# Mutating a helical minibinder against a bacterial glycoside hydrolase

The surface in question was a patch of strands and loops on a bacterial glycoside hydrolase, where aromatic side chains mingled with polar ones. The binder was a helical miniprotein of 79 residues.

Target sequence: MVKQENNKMKSRGKSVDKKREKAPEKTVEFTYTAPDAKKVFLAGEFNSWDTRSVPMKKDKKGVWKIKIKLTPGRYEYKFFADDVWVESLPGAEFSYNPFGSQNFIHWVK

Starting binder: SDAAKIAEIMAFLKEVDDLLLKYLETSDPADKKKYLKEAMGPMMAIMGIIKSIKDPKSKENLEIVVKEPKDAVKKYLAQ

Folding the sequences together gives this model.
């Protein structure tokens, strides 16, 4: 029934067709519900944790949103709301940073 | 290049040092907490860039250089 099958003569080694083919970017939406916040920024590995470069916009339901383009991979991030890091996102995958708080993880496939 | 990454790390370290100085100079507890939390971002950026340094001796030296400000931020946040 199944077999994987790509043992076809695939070139390896010095593939000239730029085998370092650039992985396609995907549009990724981040959301954070905080109706009472006055400003929210997205920070993470993708913007060197800069708390000012990726402002989010709040919709009329109180949900902050931003779309950014990322290549496939694992990205750690946090929201910076009203000059304070958001420390809890229920249900989100996380890892501990060197300061003992949670960095959240987004996988882009 | 490693040289460009090291320059970037040094710029982030300057930002951390400036924030730690503000932390030490203010007597307002809310401002103290704010400056420490603002220093977390640059520190996380530094640690991430260090992982991409290719020369092992440079990486080891950078880890030594950043240890003091990293430990200071961690210590002050625990207070």
């Amino acid at each position: 029934m199944v077999k994987q099958e790509n043992n076809k003569m695939k070139s390896r080694g010095k593939s000239v067709d730029k085998k370092r083919e650039k992985a396609p970017e995907k549009t990724v939406e981040f959301t954070y519900t905080a109706p009472d916040a006055k400003k929210v920024f997205l920070a993470g590995e993708f913007n060197s944790w800069d708390t000012r470069s990726v402002p989010m916009k709040k919709d009329k339901k109180g949900v902050w949103k931003i779309k950014i383009k990322l290549t496939p991979g694992r990205y750690e991030y946090k929201f910076f709301a009203d000059d304070v890091w958001v420390e809890s996102l229920p249900g989100a995958e996380f890892s501990y940073n060197p300061f003992g708080s949670q960095n959240f993880i987004h996988w882009v496939k | 290049s490693d040289a460009a990454k090291i320059a970037e790390i040094m710029a982030f370290l300057k930002e951390v040092d400036d924030l730690l100085l503000k932390y030490l100079e203010t007597s307002d507890p809310a401002d103290k907490k704010k400056y420490l939390k603002e220093a977390m971002g640059p520190m996380m950026a530094i640690m991430g860039i260090i992982k991409s340094i290719k020369d092992p001796k440079s990486k080891e030296n950078l880890e030594i250089v950043v240890k003091e400000p990293k430990d200071a931020v961690k210590k002050y946040l625990a207070q």

All structures were models, and computation, not experiment, decided whether a mutation strengthened, weakened or maintained binding. Each variant was built on the running best and compared with it. Mutations always refer to the binder, which initially had no dependable placement on the target.

## 1. Met44Val + Ala45Ile

Two neighbors in helix 2 became β-branched residues; neither had an assignable contact beforehand. Predicted binding was reduced, and the placement stayed uncertain. Branching close to the backbone is less comfortable in a helix than methionine or alanine, which may have contributed.

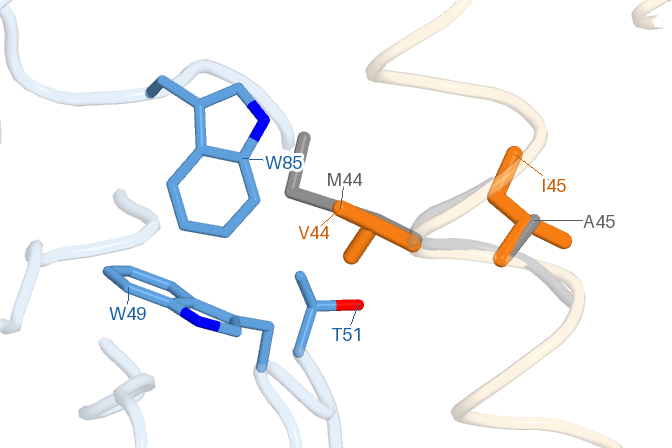
Met44Val + Ala45Ile is shown near target Trp49, Thr51 and Trp85, with the old binder laid onto the new pose, old side chains in gray, new ones in orange and target residues in blue. In every panel, a dashed line is a polar contact in that particular model; a bond that most other predictions lack is treated as absent in the text.

## 2. Met40Leu + Met44Ser

Two helix 2 methionines, both without established partners, were replaced together. The pair was predicted to impair binding. No reliable pose emerged to explain why, although serine offers far less nonpolar surface than methionine.

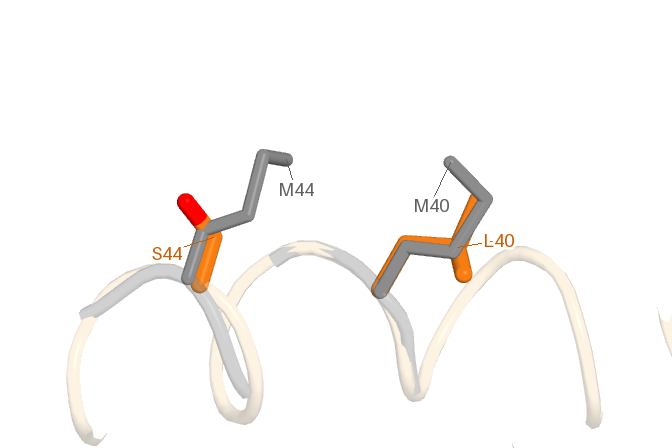
Met40Leu + Met44Ser is shown with the old binder laid onto the new pose.

## 3. Glu8Leu

A helix 1 glutamate with no defined contact became hydrophobic. Predicted binding was essentially unchanged. Leu8 only grazed the target's Ser48, apparently too little to matter, and the starting design remained the running best.

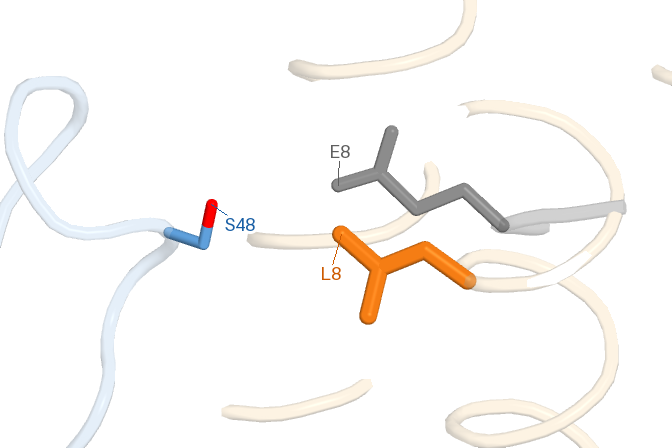
Glu8Leu is shown beside target Ser48.

## 4. Ala45Val + Lys74Arg

This variant enlarged an alanine in helix 2 and exchanged one positive residue for another in helix 3. Neither had a known partner. Predicted affinity was lower, and with the binder still not convincingly docked, neither mutation could be singled out.

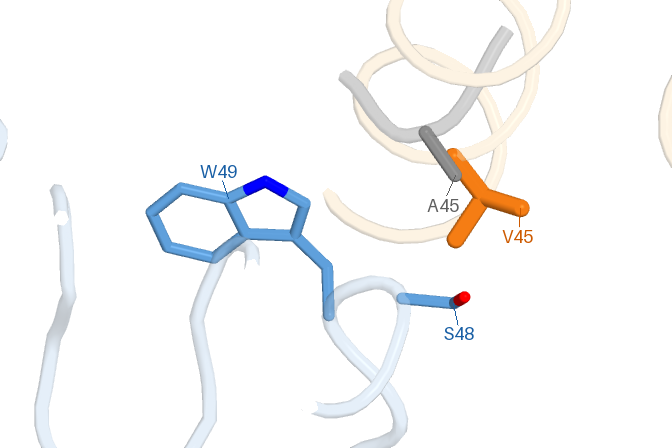
Ala45Val is shown near target Ser48 and Trp49.

## 5. Met40Lys + Met44His

The same two methionines, still unplaced on the target, became a charged residue and a polar ring. The result was a predicted loss. The pose remained unresolved, so the cost of giving up hydrophobic surface was only a plausible explanation.

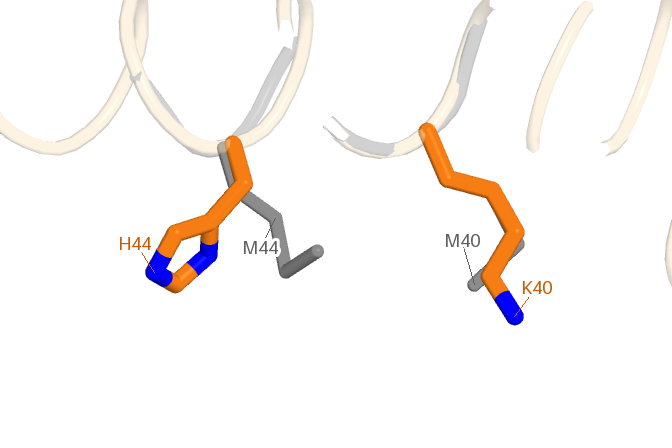
Met40Lys + Met44His is shown with the old binder superimposed on the new pose.

## 6. Gly41Tyr

A helix 2 glycine without an identifiable contact received a large aromatic side chain. Predicted binding was reduced, and the model again settled on no trustworthy arrangement. The ring may have obstructed a close approach, but no contacts were available to test that idea.

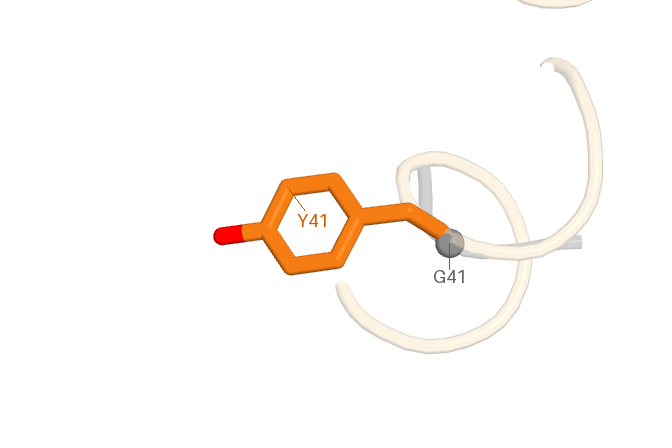
Gly41Tyr is shown with the old binder laid onto the new pose.

## 7. Glu38Leu

Leucine replaced a helix 2 glutamate that had no assigned partner. Predicted binding was improved, and this variant became the running best.

Leu38 rested against the target's Phe80, on a strand, and the binder now had a credible pose. A leucine can cover an aromatic ring without the penalty of pulling a carboxylate away from water, which probably explained the gain.

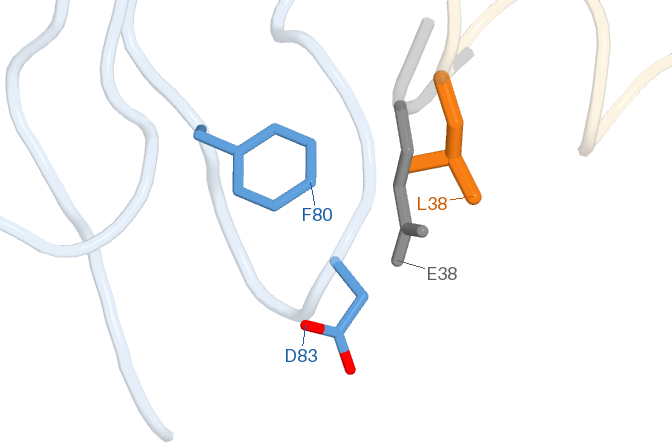
Glu38Leu is shown with target Phe80 and Asp83.

## 8. Ala45Val

In the running best, Ala45 sat against Ser48 in a target loop. Changing it to valine brought a large predicted loss, and the pose became unreliable. Valine adds just two methyl groups, so the fit here was probably tight, with its weaker helix preference perhaps adding to the cost.

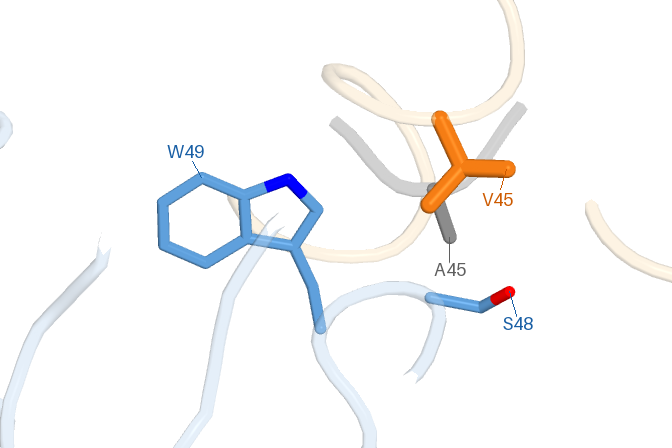
Ala45Val is shown next to target Ser48 and Trp49.

## 9. Glu8Thr + Ala45Val

Both original residues lay by the target's Ser48, with Glu8 brushing it and Ala45 in firmer contact. Predicted affinity was much lower. The docking was again uncertain; valine alone had been enough for that, and Thr8 evidently offered no rescue.

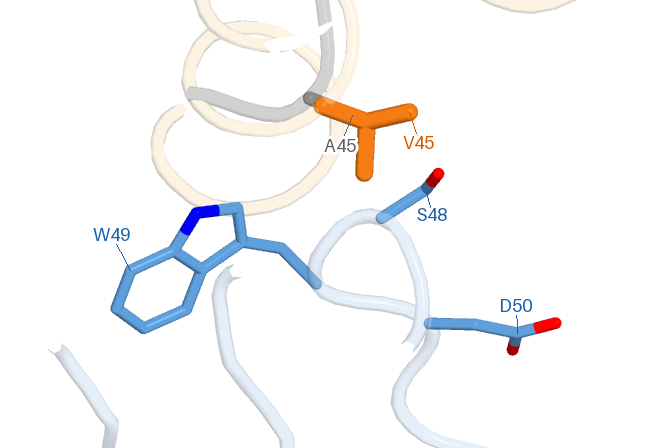
Ala45Val is shown near target Ser48, Trp49 and Asp50, with the variant laid onto the earlier design's pose.

## 10. Phe12Val

Phe12 reached from helix 1 to lean on the target's Ser48. Shortening it to valine was predicted to impair binding. Val12 kept no consistent contact with the target, suggesting that it was too short to span the gap. The ring may also have supported the binder's own fold.

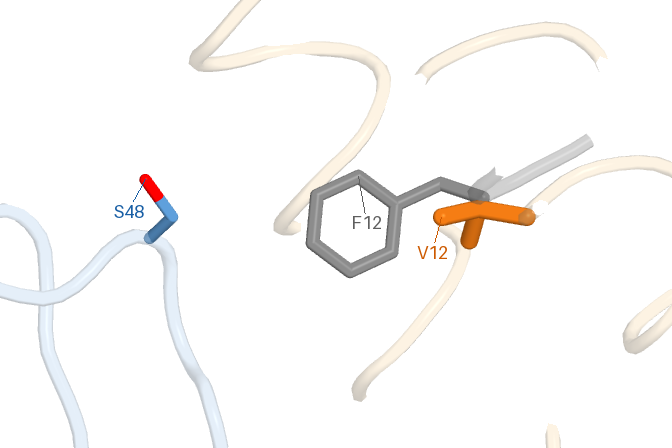
Phe12Val is shown alongside target Ser48.

## 11. Ala45Tyr

The alanine facing the target's Ser48 was exchanged for an aromatic residue. Predicted binding was reduced, and no convincing pose survived. The setback was smaller than with valine, so size alone did not set the penalty, but both results suggested that alanine suited this spot best.

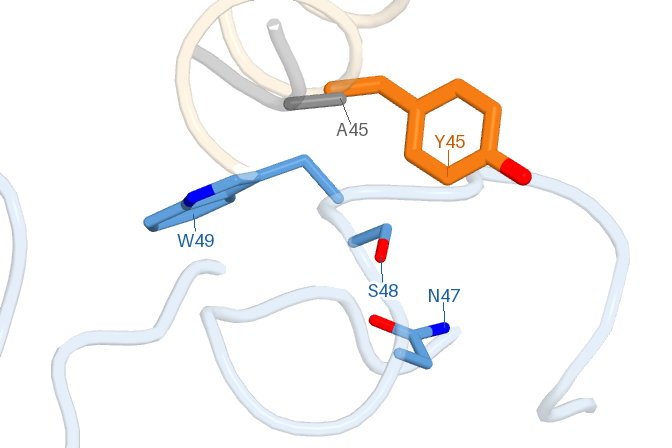
Ala45Tyr is shown with target Asn47, Ser48 and Trp49.

## 12. Phe12Tyr + Leu38Glu

Phe12, which touched the target's Ser48, gained a hydroxyl, while Leu38, which covered the target's Phe80, reverted to glutamate. Together they gave a predicted loss. Tyr12 still met Ser48, whereas Glu38 had no lasting partner. That fitted the earlier benefit of Leu38, although tyrosine's own effect was not isolated.

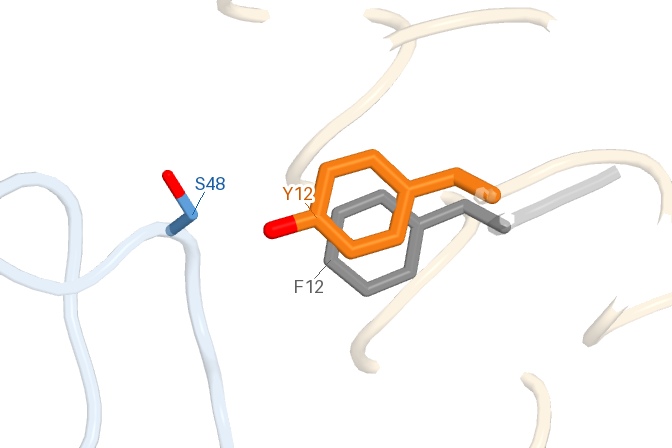
Phe12Tyr is shown beside target Ser48.

## 13. Met43Glu

Met43 in helix 2 lay against Phe99, a loop residue of the target. With glutamate there, predicted affinity was lower and the placement became doubtful. A negative charge was probably a poor substitute for a flexible, nonpolar chain against that ring.

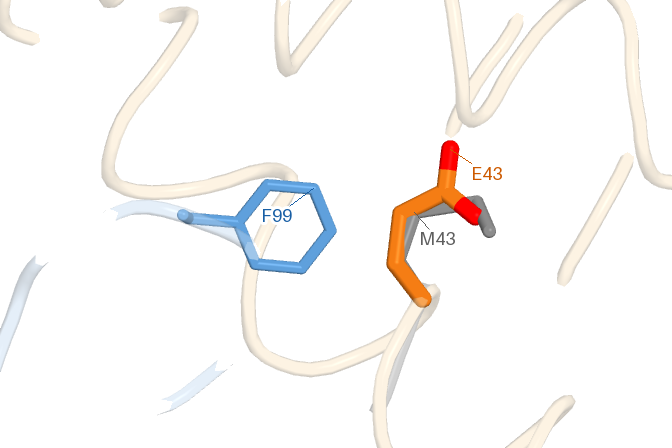
Met43Glu is shown near target Phe99.

## 14. Met40Trp

Met40 also contacted the target's Phe99, and tryptophan kept the position hydrophobic while adding bulk. Predicted binding was sharply reduced. The binder lost its well-defined pose, perhaps because a rigid indole could not fit where methionine had been able to bend.

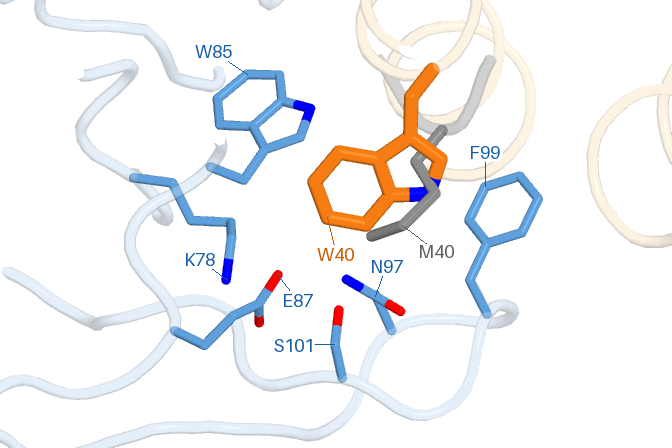
Met40Trp is shown among target Lys78, Trp85, Glu87, Asn97, Phe99 and Ser101.

## 15. Met44His

Met44 nestled among the target's Trp49, Asn97 and Phe99. Histidine in its place was predicted to impair binding severely, leaving no dependable pose. The site likely preferred an aliphatic chain to a flat, polar ring whose nitrogens need hydrogen-bond partners.

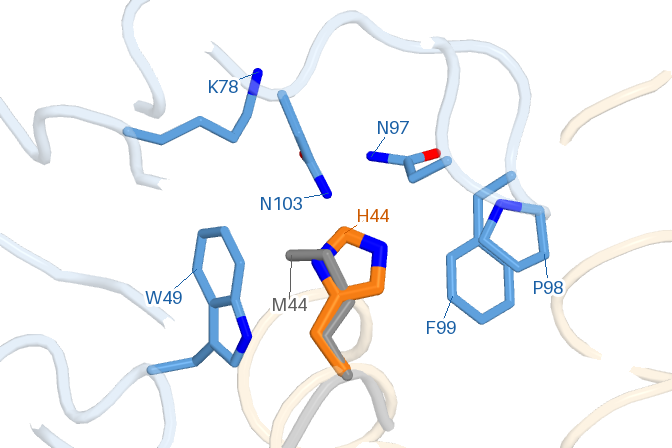
Met44His is shown with target Trp49, Asn97, Phe99 and nearby residues, with the variant laid onto the earlier design's pose.

## 16. Lys37Ala + Met44Leu

Lys37 in helix 2 made a backbone hydrogen bond to the target's Trp85, and Met44 occupied the site formed by the target's Trp49, Asn97 and Phe99. This pair produced a large predicted gain and became the running best, with Leu38 retained.

Ala37 preserved the hydrogen bond and also tucked against the target's Phe80. Leu44 kept methionine's partners, and the binder's Lys70, in helix 3, newly reached the target's Phe99. Removing the long lysine may have let helix 2 sit closer, while leucine may have filled its site with less flexibility to lose. Neither mutation was tested alone, so the credit belonged to the pair.

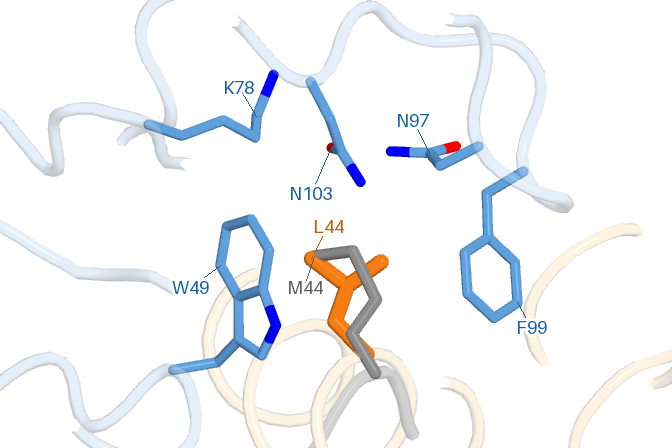
Met44Leu is shown surrounded by target Trp49, Lys78, Asn97, Phe99 and Asn103.

## 17. Lys34Leu

Lys34, earlier along helix 2, had no persistent contact with the target. Predicted affinity was higher with leucine, so the mutation joined the running best.

Leu34 lay against Asp83 in a target loop. Charge pairing would have suggested lysine beside an aspartate, but the lysine had formed no stable salt bridge. Leucine may have covered the nonpolar part of Asp83 or steadied the helix; the contact alone did not settle the reason.

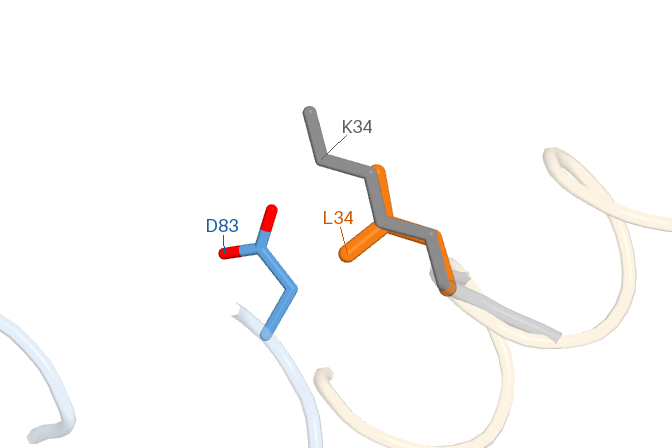
Lys34Leu is shown next to target Asp83.

## 18. Met47Thr + Lys74Phe

Met47 in helix 2 pressed against the target's Pro98 and Phe99, which Lys74 in helix 3 only skimmed. Predicted binding was greatly reduced. The binder adopted a different pose, in which neither new residue held a consistent target contact. Losing methionine's nonpolar reach was a plausible cause, but the added phenylalanine could also have been responsible.

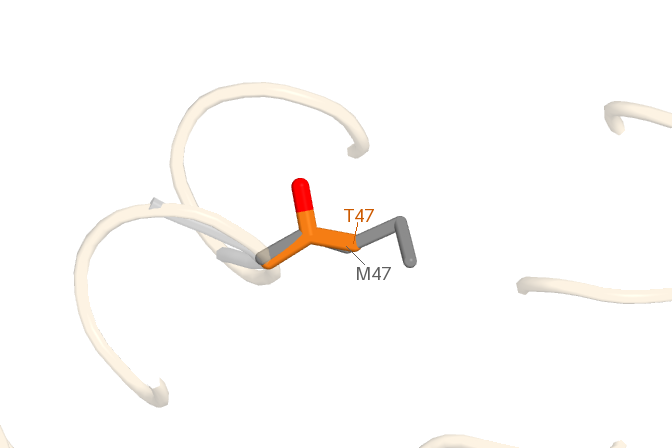
Met47Thr is shown with the old binder laid onto the new pose.

## The overall best design

Variant 17 was the best overall, carrying Lys34Leu + Lys37Ala + Glu38Leu + Met44Leu, all in helix 2. Its predicted binding was greatly improved over the start, and its interface was modelled with confidence.

Final binder: SDAAKIAEIMAFLKEVDDLLLKYLETSDPADKKLYLALAMGPMLAIMGIIKSIKDPKSKENLEIVVKEPKDAVKKYLAQ

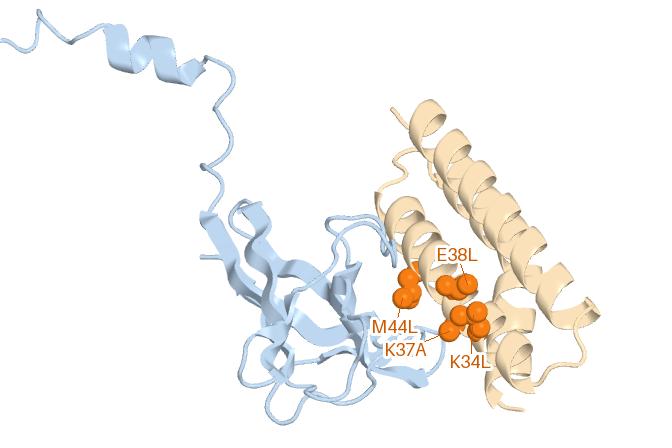
The whole final complex is shown with the target in pale blue, the binder in pale orange and side chains differing from the start as orange spheres.

## What this target wanted from a binder

The predictions favored a helix presenting aliphatic side chains to the target's aromatic rings. The target's Phe99 was the hub, contacted by the binder's Met40, Met43, Leu44 and Met47 from helix 2, and by Lys70, Val73 and Leu77 from helix 3. Leu44 also met the target's Trp49 and Asn97, while Met40 reached its Trp85 and Met47 its Pro98.

Toward the start of helix 2, the favored arrangement put Leu38 and a small Ala37 against the target's Phe80, kept the backbone hydrogen bond from position 37 to its Trp85, and placed Leu34 by its Asp83. Near the target's Ser48, the models preferred alanine at binder position 45. They also favored phenylalanine over valine at 12, although that residue was not among the final design's contacts.

The computed results argued against bulk at binder positions 41 and 45, tryptophan at 40, glutamate at 38 or 43, and histidine at 44. Hydrophobicity alone was not enough: the side chains predicted to bind best also appeared to fit the space available.